# Fitting an antibody to a FeoA-like domain

A methionine at the very start of the target chain sits between the antibody's heavy chain (HC) and light chain (LC), touching both. The target is a bacterial ferrous iron transporter FeoA-like domain-containing protein, and the binder is an antibody Fv. All structures and binding effects here are computed; none are measured.

Target sequence: MMPLSSVPPGKYRIAEIAGGRNFLMRLSNMGVLKGDMITVIKPAPGPVIIAKGQTRIGIGPGMANRIYVVPQA

Starting design: VH: QVQLVQSGAEVKKPGASVKVSCKAFGYTFTSHAIHWVRQAPGQGLEWVGWIIPYSGVANYAQKFQGRVTMTRDTSISTAYMELSRLRSDDTAVYYCARTGNRYFAFDIWGQGTMVTVSS VL: DIQMTQSPSSVSASVGDRVTIACRASESVGKYLNWYQQRPGKAPQLLIYAASKLESGVPSRFSGSGSGTDFTLTINSLQPEDFATYYCQQVDSKTYTFGGGTKLEIK

Predicted complex (target, then binder):
Amino acid sequence: MMPLSSVPPGKYRIAEIAGGRNFLMRLSNMGVLKGDMITVIKPAPGPVIIAKGQTRIGIGPGMANRIYVVPQA
Amino acid sequence: QVQLVQSGAEVKKPGASVKVSCKAFGYTFTSHAIHWVRQAPGQGLEWVGWIIPYSGVANYAQKFQGRVTMTRDTSISTAYMELSRLRSDDTAVYYCARTGNRYFAFDIWGQGTMVTVSS
Amino acid sequence: DIQMTQSPSSVSASVGDRVTIACRASESVGKYLNWYQQRPGKAPQLLIYAASKLESGVPSRFSGSGSGTDFTLTINSLQPEDFATYYCQQVDSKTYTFGGGTKLEIK
Repeated sequence: MMPLSSVPPGKYRIAEIAGGRNFLMRLSNMGVLKGDMITVIKPAPGPVIIAKGQTRIGIGPGMANRIYVVPQA
Repeated sequence: QVQLVQSGAEVKKPGASVKVSCKAFGYTFTSHAIHWVRQAPGQGLEWVGWIIPYSGVANYAQKFQGRVTMTRDTSISTAYMELSRLRSDDTAVYYCARTGNRYFAFDIWGQGTMVTVSS
Repeated sequence: DIQMTQSPSSVSASVGDRVTIACRASESVGKYLNWYQQRPGKAPQLLIYAASKLESGVPSRFSGSGSGTDFTLTINSLQPEDFATYYCQQVDSKTYTFGGGTKLEIK
């Protein structure tokens, strides 16, 4: 698995989120959870733009470094 | 043409440090992770760690924790691996490789850098 | 770290033979397994990704199978250029691990 900040556009599953309860809660409030299937629309550099269903979410660099993904088959 | 070009061979004494460079060509350097892999003479491949060029964040194999530092300079599309407190069993060819777009496979490898540690 | 065990460590075979190489992970890695070919004096080259998908330009005599912990690389009708060392690699965890390699030698 690799950080979200390091992956090209494509389909991924969120495999792990590296952080404490406050960080996990902040991501949860944005609709970002472990196990989610997402599409990376715009990679780094800058904010990573992901799609989860019809919703588009901008993930800043600090957060994207702590969200680990695997390719979705 | 997509390629990774590494710095030349190094000969070091035990206790010294070595810094190997890996310059990227033909792709957006900040869009792909760089891994370092070593191979001792006649031996298999050993993963050393990765660096994310965009952020500078790195992750190391436990064996190298405390002795390896991975850095990069995005202005010249170059990754670096520095290994300190060298010992004779650090003698190996050191490769850089990038993760490609398919299942984090290493689709492009550098040519390798021989590091020899001898007294 | 996920341990990757390859077998056999070496095999002797003739041109035209069918060869099978096994790779076992100490815990499930799903399909997050890749295979590399390394010719003597050369950097490794990607052969198979996602356990079974051939990299562009790889001959169809190569195939990969398996998921979870048990994986197989098969080479049908060996050619002279296939005599090399083969490595499996897991990419499921944050640390990436290679198998010990299988050296394929001409008989």

Numbering runs sequentially along each chain. Initially, CDR-L3 hydrogen-bonds to target Met1, CDR-H2 rests against target Met2 and Pro3, and CDR-H3 and CDR-L1 meet at target Pro71. Each step mutates the baseline, the best design so far, and only improvements carry forward.

## Step 1

Q: If we swap in HC Tyr103Trp/LC Asp92Glu, does the binder hold the target any differently?

A: Yes, it is predicted to hold on better, and both mutations join the baseline. In CDR-H3, the larger ring keeps target Pro71 and trades a hydrogen bond to the Ala73 backbone for contact with Gln72. In CDR-L3, glutamate retains aspartate's backbone bond to target Met1. Neither mutation can be credited alone.

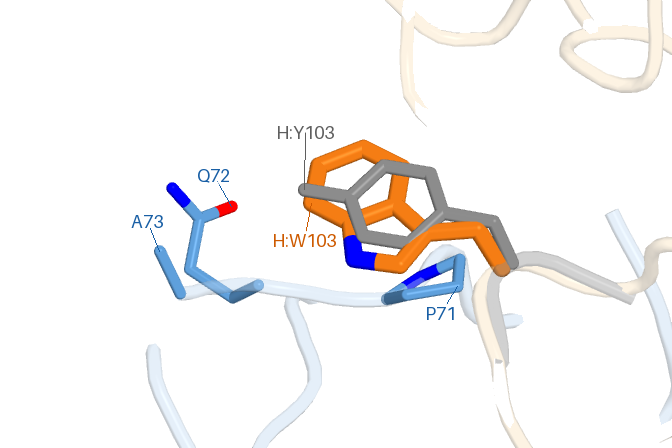
HC Tyr103Trp, with the old side chain gray, the new one orange, and target Pro71, Gln72 and Ala73 blue. Each close-up shows one of several predicted models, with close polar atoms joined by dashes; some don't hold up in repeat predictions, and the text doesn't count them.

## Step 2

Q: Does HC Asn101Ile make the association less stable?

A: No, predicted stability is about the same, so asparagine stays. This CDR-H3 residue goes from grazing target Pro8 to resting against it, but the added nonpolar contact apparently counts for little.

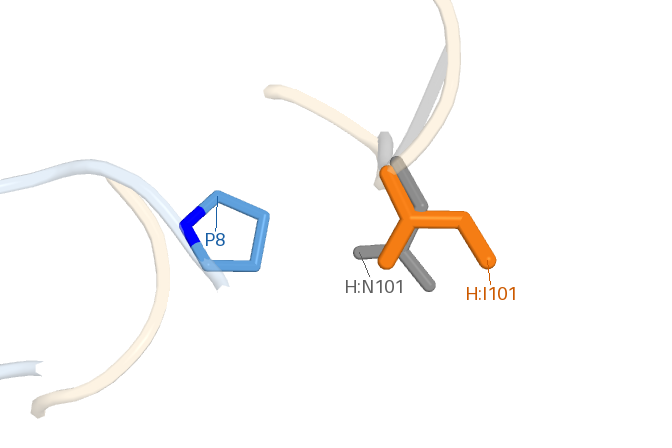
HC Asn101Ile beside target Pro8.

## Step 3

Q: Does LC Glu92Asn raise, lower or preserve binding?

A: It lowers predicted binding sharply. Glutamate bonds to target Met1 through its backbone, whereas the variant cannot be placed reliably. Asparagine could make that same bond, so the contacts leave the drop unexplained; the lost negative charge may matter.

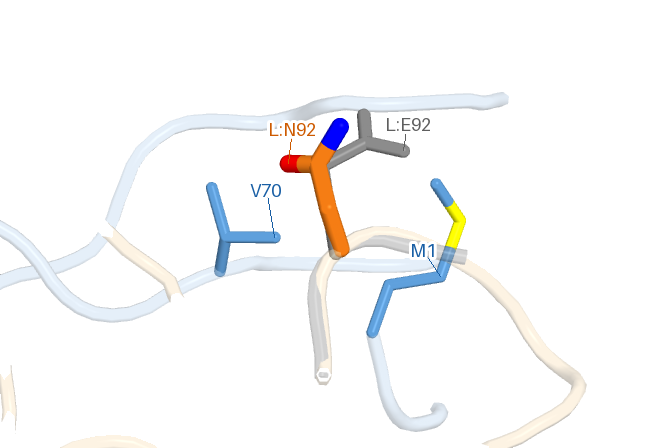
LC Glu92Asn laid onto the baseline pose, near target Met1 and Val70.

## Step 4

Q: Following HC Phe104Asn/LC Glu92Ser, how does the binder compare with the baseline?

A: It is predicted to bind far worse. In CDR-H3, phenylalanine fills a hydrophobic patch of target Met1, Met2, Val7, Tyr12, Val69, Val70 and Pro71. Small, polar asparagine probably covers this poorly, but serine also removes the LC charge, and no dependable structure emerges.

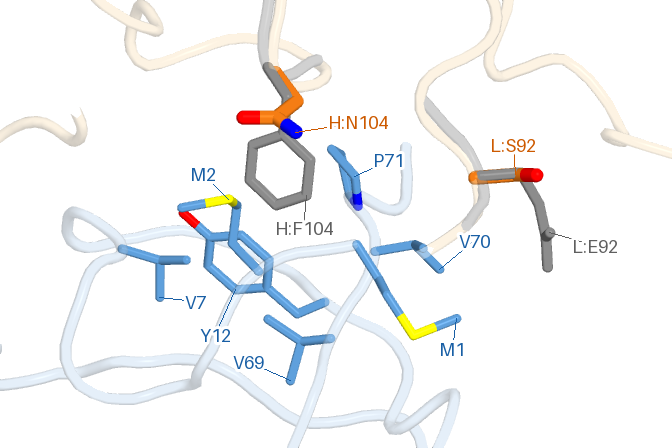
HC Phe104Asn/LC Glu92Ser laid onto the baseline pose, with target Met1, Met2, Val7 and Pro71.

## Step 5

Q: With LC Lys94Pro swapped in, does the binder's hold change?

A: Yes, it loses much of its predicted hold. The CDR-L3 lysine lies against target Met1 and Tyr68 and forms a salt bridge with Glu16. The variant's placement is uncertain; proline removes the charge and may distort the loop.

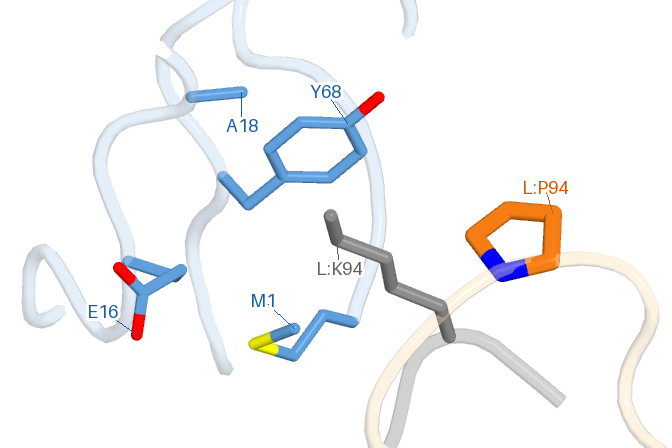
LC Lys94Pro with target Met1, Glu16 and Tyr68.

## Step 6

Q: Does HC Ser55Leu destabilize the association?

A: Yes, the modelled association becomes far less stable. The CDR-H2 serine only brushes target Asn65, and the leucine variant has no clear binding arrangement. So faint a contact does not explain the loss, though leucine may be too bulky here.

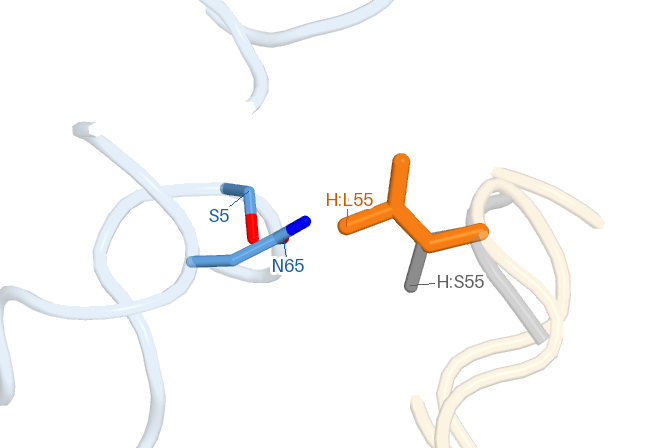
HC Ser55Leu laid onto the baseline pose, near target Ser5 and Asn65.

## Step 7

Q: Is binding raised, lowered or preserved by HC Tyr54Lys/LC Ser93Asp?

A: Predicted binding is greatly lowered. The CDR-H2 tyrosine lies against target Ala44 and Pro45 and bonds to the Gly46 backbone, while the CDR-L3 serine's backbone bonds to target Met1. Either new charge might be unwelcome, but the variant yields no trustworthy structure.

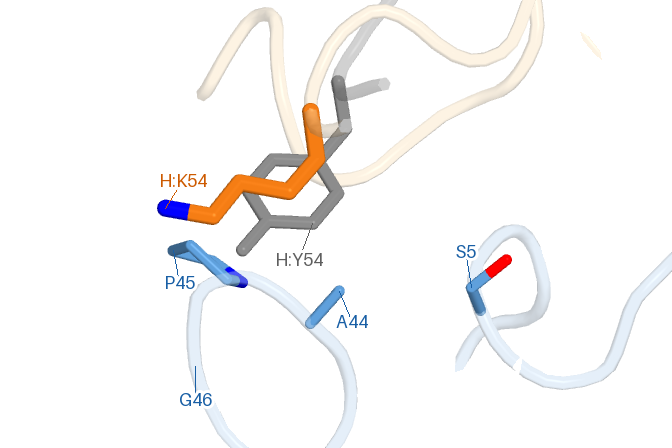
HC Tyr54Lys with target Ala44, Pro45 and Gly46.

## Step 8

Q: After HC Phe104Trp, how does binding compare with the baseline?

A: It is computed to be far worse. Phenylalanine nestles in the hydrophobic patch, whereas the tryptophan variant finds no convincing fit. Both are aromatic, so the larger ring's size or shape is the likely problem.

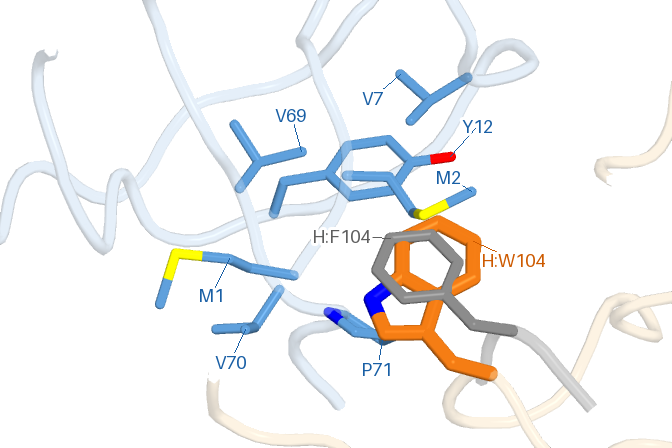
HC Phe104Trp among target Met1, Met2, Val7 and Tyr12.

## Step 9

Q: If we swap in HC Ser31Gly/HC Phe104Trp, is the hold any different?

A: Yes, the predicted hold is much weaker. The CDR-H1 serine only skims target Ser6, and the variant again cannot be positioned with confidence. Tryptophan alone does comparable harm, and glycine does not rescue it.

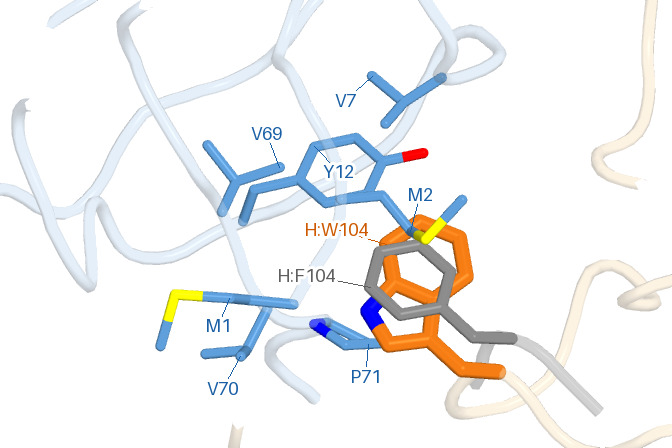
HC Phe104Trp among target Val7, Val69, Val70 and Pro71.

## Step 10

Q: Does LC Val91Ile make the complex less stable?

A: No, it is predicted to become more stable, and isoleucine enters the baseline. This CDR-L3 position keeps its backbone bond to target Met1, while LC Tyr96 loses its own bond there. The contacts do not explain the gain; perhaps the extra carbon improves packing around the loop.

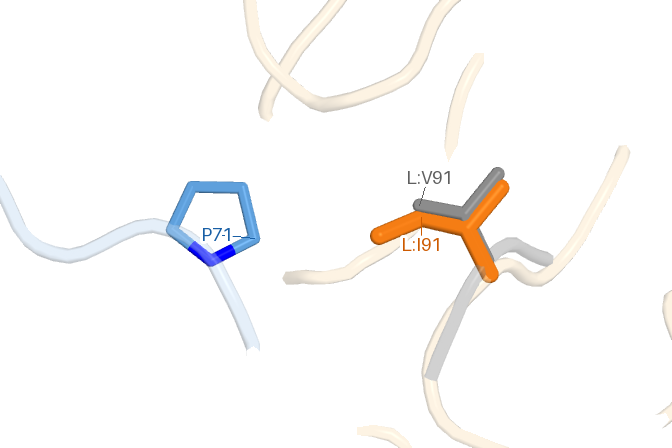
LC Val91Ile near target Pro71.

## Step 11

Q: Does HC Phe104Ser raise, lower or preserve binding?

A: It lowers computed binding steeply. Of the whole patch that phenylalanine covers, serine just grazes target Pro71. New contacts, HC His35 with target Met2 and HC Tyr54 with target Pro61, apparently cannot replace the buried ring.

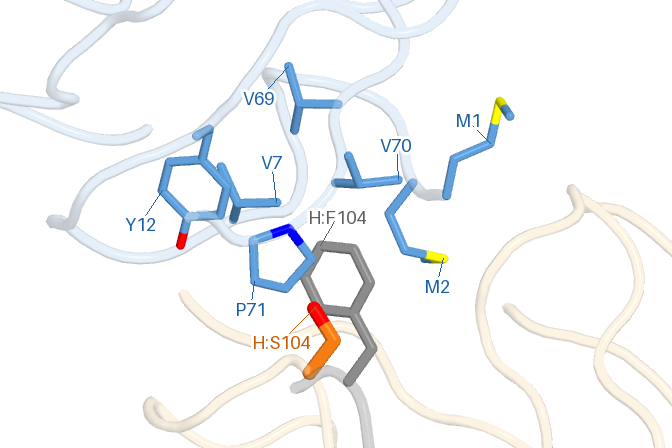
HC Phe104Ser with target Met1, Met2, Val7 and Pro71.

## Step 12

Q: Following HC Phe104Tyr, how does the binder fare against the baseline?

A: It is expected to bind worse. Tyrosine keeps phenylalanine's contacts and adds a hydrogen bond to the backbone of target Val69. Burying a hydroxyl in this greasy patch probably costs more than the bond repays.

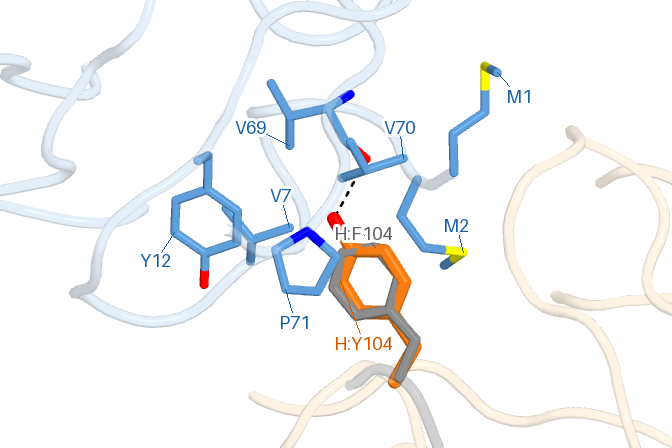
HC Phe104Tyr with target Met2, Tyr12 and Val69.

## Step 13

Q: With HC Thr99Leu swapped in, does the binder hold on differently?

A: Yes, its predicted hold improves, and leucine joins the baseline. In CDR-H3, threonine makes no steady target contact, whereas the longer, nonpolar leucine reaches target Met2, plausibly extending the hydrophobic core.

Other shifts may contribute. LC Glu92 gains a salt bridge with target Arg13, LC Tyr96 regains its bond to target Met1, and HC Asn101 settles against target Pro8. Meanwhile, HC Trp103 loses target Gln72, and HC Phe104 loses target Tyr12 and Val69.

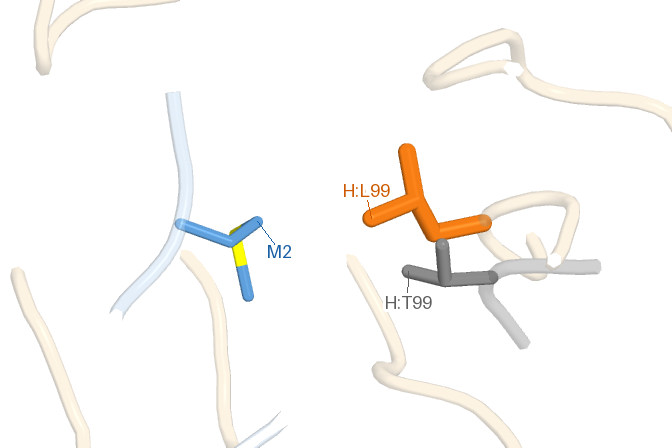
HC Thr99Leu beside target Met2.

## Step 14

Q: Does LC Glu92Tyr make the association less stable?

A: Yes, predicted stability falls. Tyrosine makes a backbone bond to target Met1 but gives up the salt bridge to Arg13, suggesting that an acid suits this position better.

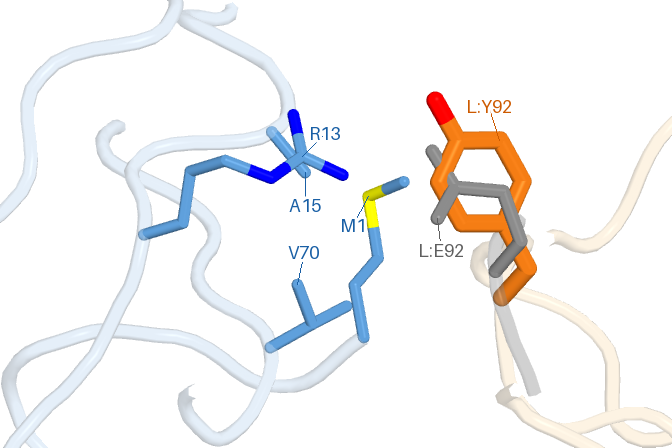
LC Glu92Tyr with target Met1 and Arg13.

## Step 15

Q: Is binding raised, lowered or preserved by HC Trp103Ile/LC Lys94Val?

A: Modelled binding is lowered severely. Tryptophan covers target Pro71 and Ala73, while isoleucine scarcely reaches Pro71. Valine still touches target Met1 and Tyr68 but lacks lysine's salt bridge to Glu16, and LC Tyr96 loses its bond to target Met1. Both mutations may contribute.

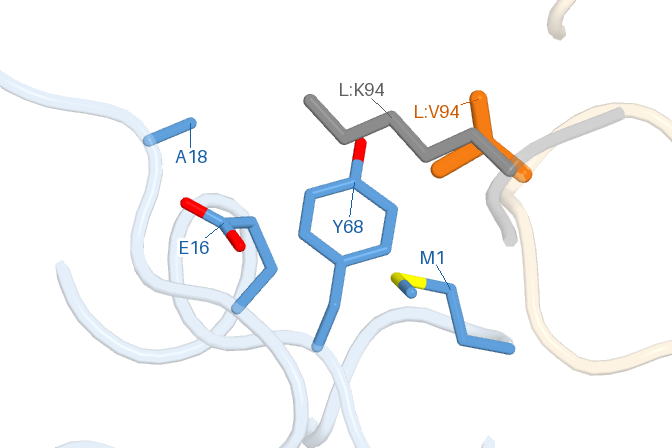
LC Lys94Val with target Met1, Glu16 and Tyr68.

## Step 16

Q: After LC Glu92Leu, how does binding compare with the baseline?

A: It is predicted to be far worse. Leucine cannot pair with target Arg13 as glutamate does, and no reliable complex emerges. Lost charge is a plausible cause, though it does not explain why tyrosine suffers less.

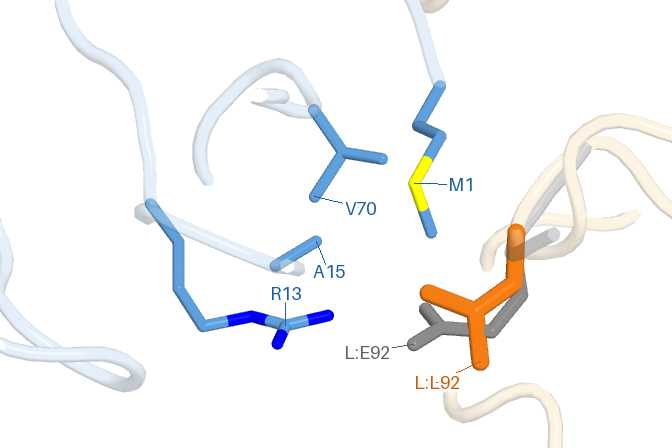
LC Glu92Leu laid onto the baseline pose, near target Met1 and Arg13.

## Step 17

Q: If we swap in LC Tyr32Phe, does the hold change?

A: Yes, much of the predicted hold is lost. The CDR-L1 ring still lies against target Val70 and Pro71, but without the hydroxyl its bond to the Pro71 backbone disappears. LC Glu92 also loses its bridge to target Arg13, and LC Tyr96 its bond to target Met1, suggesting that the hydroxyl helps align the light chain.

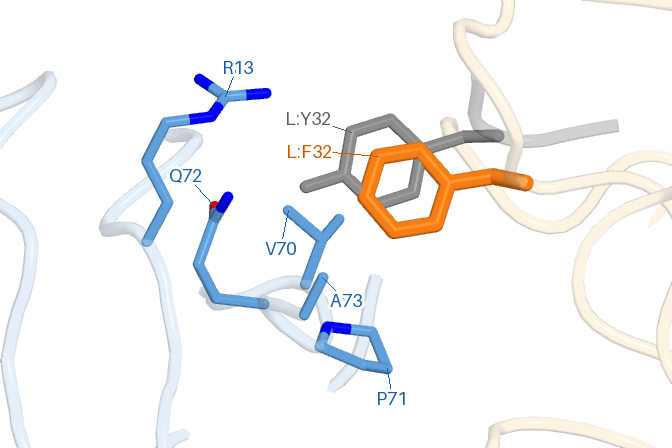
LC Tyr32Phe with target Arg13, Val70 and Pro71.

## Step 18

Q: Does HC Trp103Ile alone destabilize the association?

A: Yes, the computed association is less stable. Tryptophan's contact with target Pro71 and Ala73 shrinks to a light touch on Pro71, probably because isoleucine lacks a broad, flat face. The milder loss than in step 15 implies that LC Lys94Val does additional harm there.

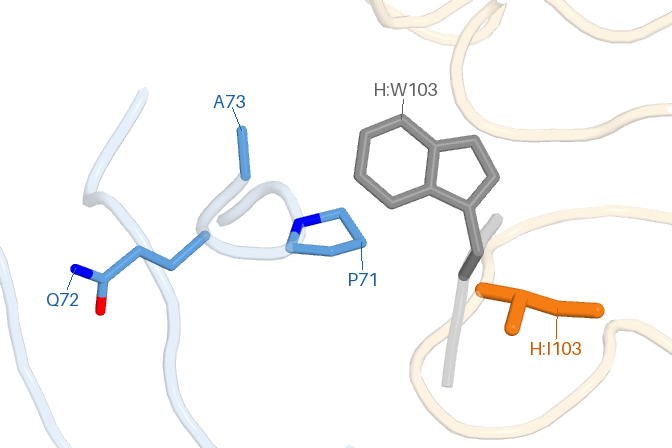
HC Trp103Ile with target Pro71, Gln72 and Ala73.

## What this target wants

The best design is that of step 13, carrying HC Thr99Leu/HC Tyr103Trp/LC Val91Ile/LC Asp92Glu. It is predicted to bind far better than the start, with moderate confidence in its modelled interface.

Final design: VH: QVQLVQSGAEVKKPGASVKVSCKAFGYTFTSHAIHWVRQAPGQGLEWVGWIIPYSGVANYAQKFQGRVTMTRDTSISTAYMELSRLRSDDTAVYYCARLGNRWFAFDIWGQGTMVTVSS VL: DIQMTQSPSSVSASVGDRVTIACRASESVGKYLNWYQQRPGKAPQLLIYAASKLESGVPSRFSGSGSGTDFTLTINSLQPEDFATYYCQQIESKTYTFGGGTKLEIK

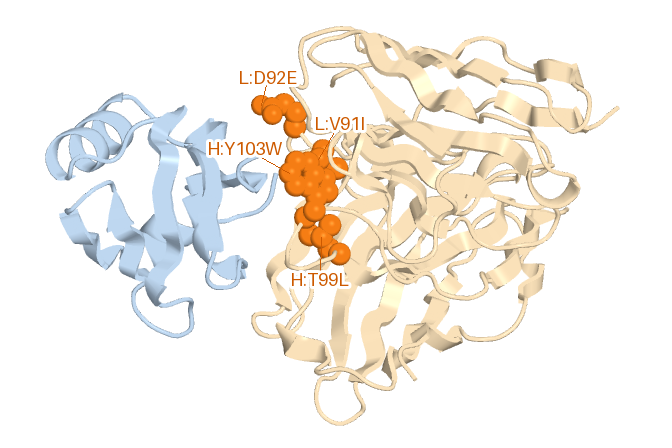
The final complex, with the target pale blue, the binder pale orange, and side chains that differ from the start as orange spheres.

The predictions favor a hydrophobic center around target Met1, Met2 and Pro71: phenylalanine at HC 104, leucine at HC 99 and a broad aromatic ring at HC 103. Around it, they favor glutamate at LC 92 facing target Arg13, lysine at LC 94 facing target Glu16, and tyrosine at LC 32 bonding to the target Pro71 backbone. Isoleucine is preferred to valine at LC 91, in the loop whose backbone holds target Met1.

They argue against making HC Phe104 smaller, larger or more polar, removing either LC charge or the LC Tyr32 hydroxyl, and placing leucine at HC 55. An added contact alone, as at HC 101, does not ensure better predicted binding.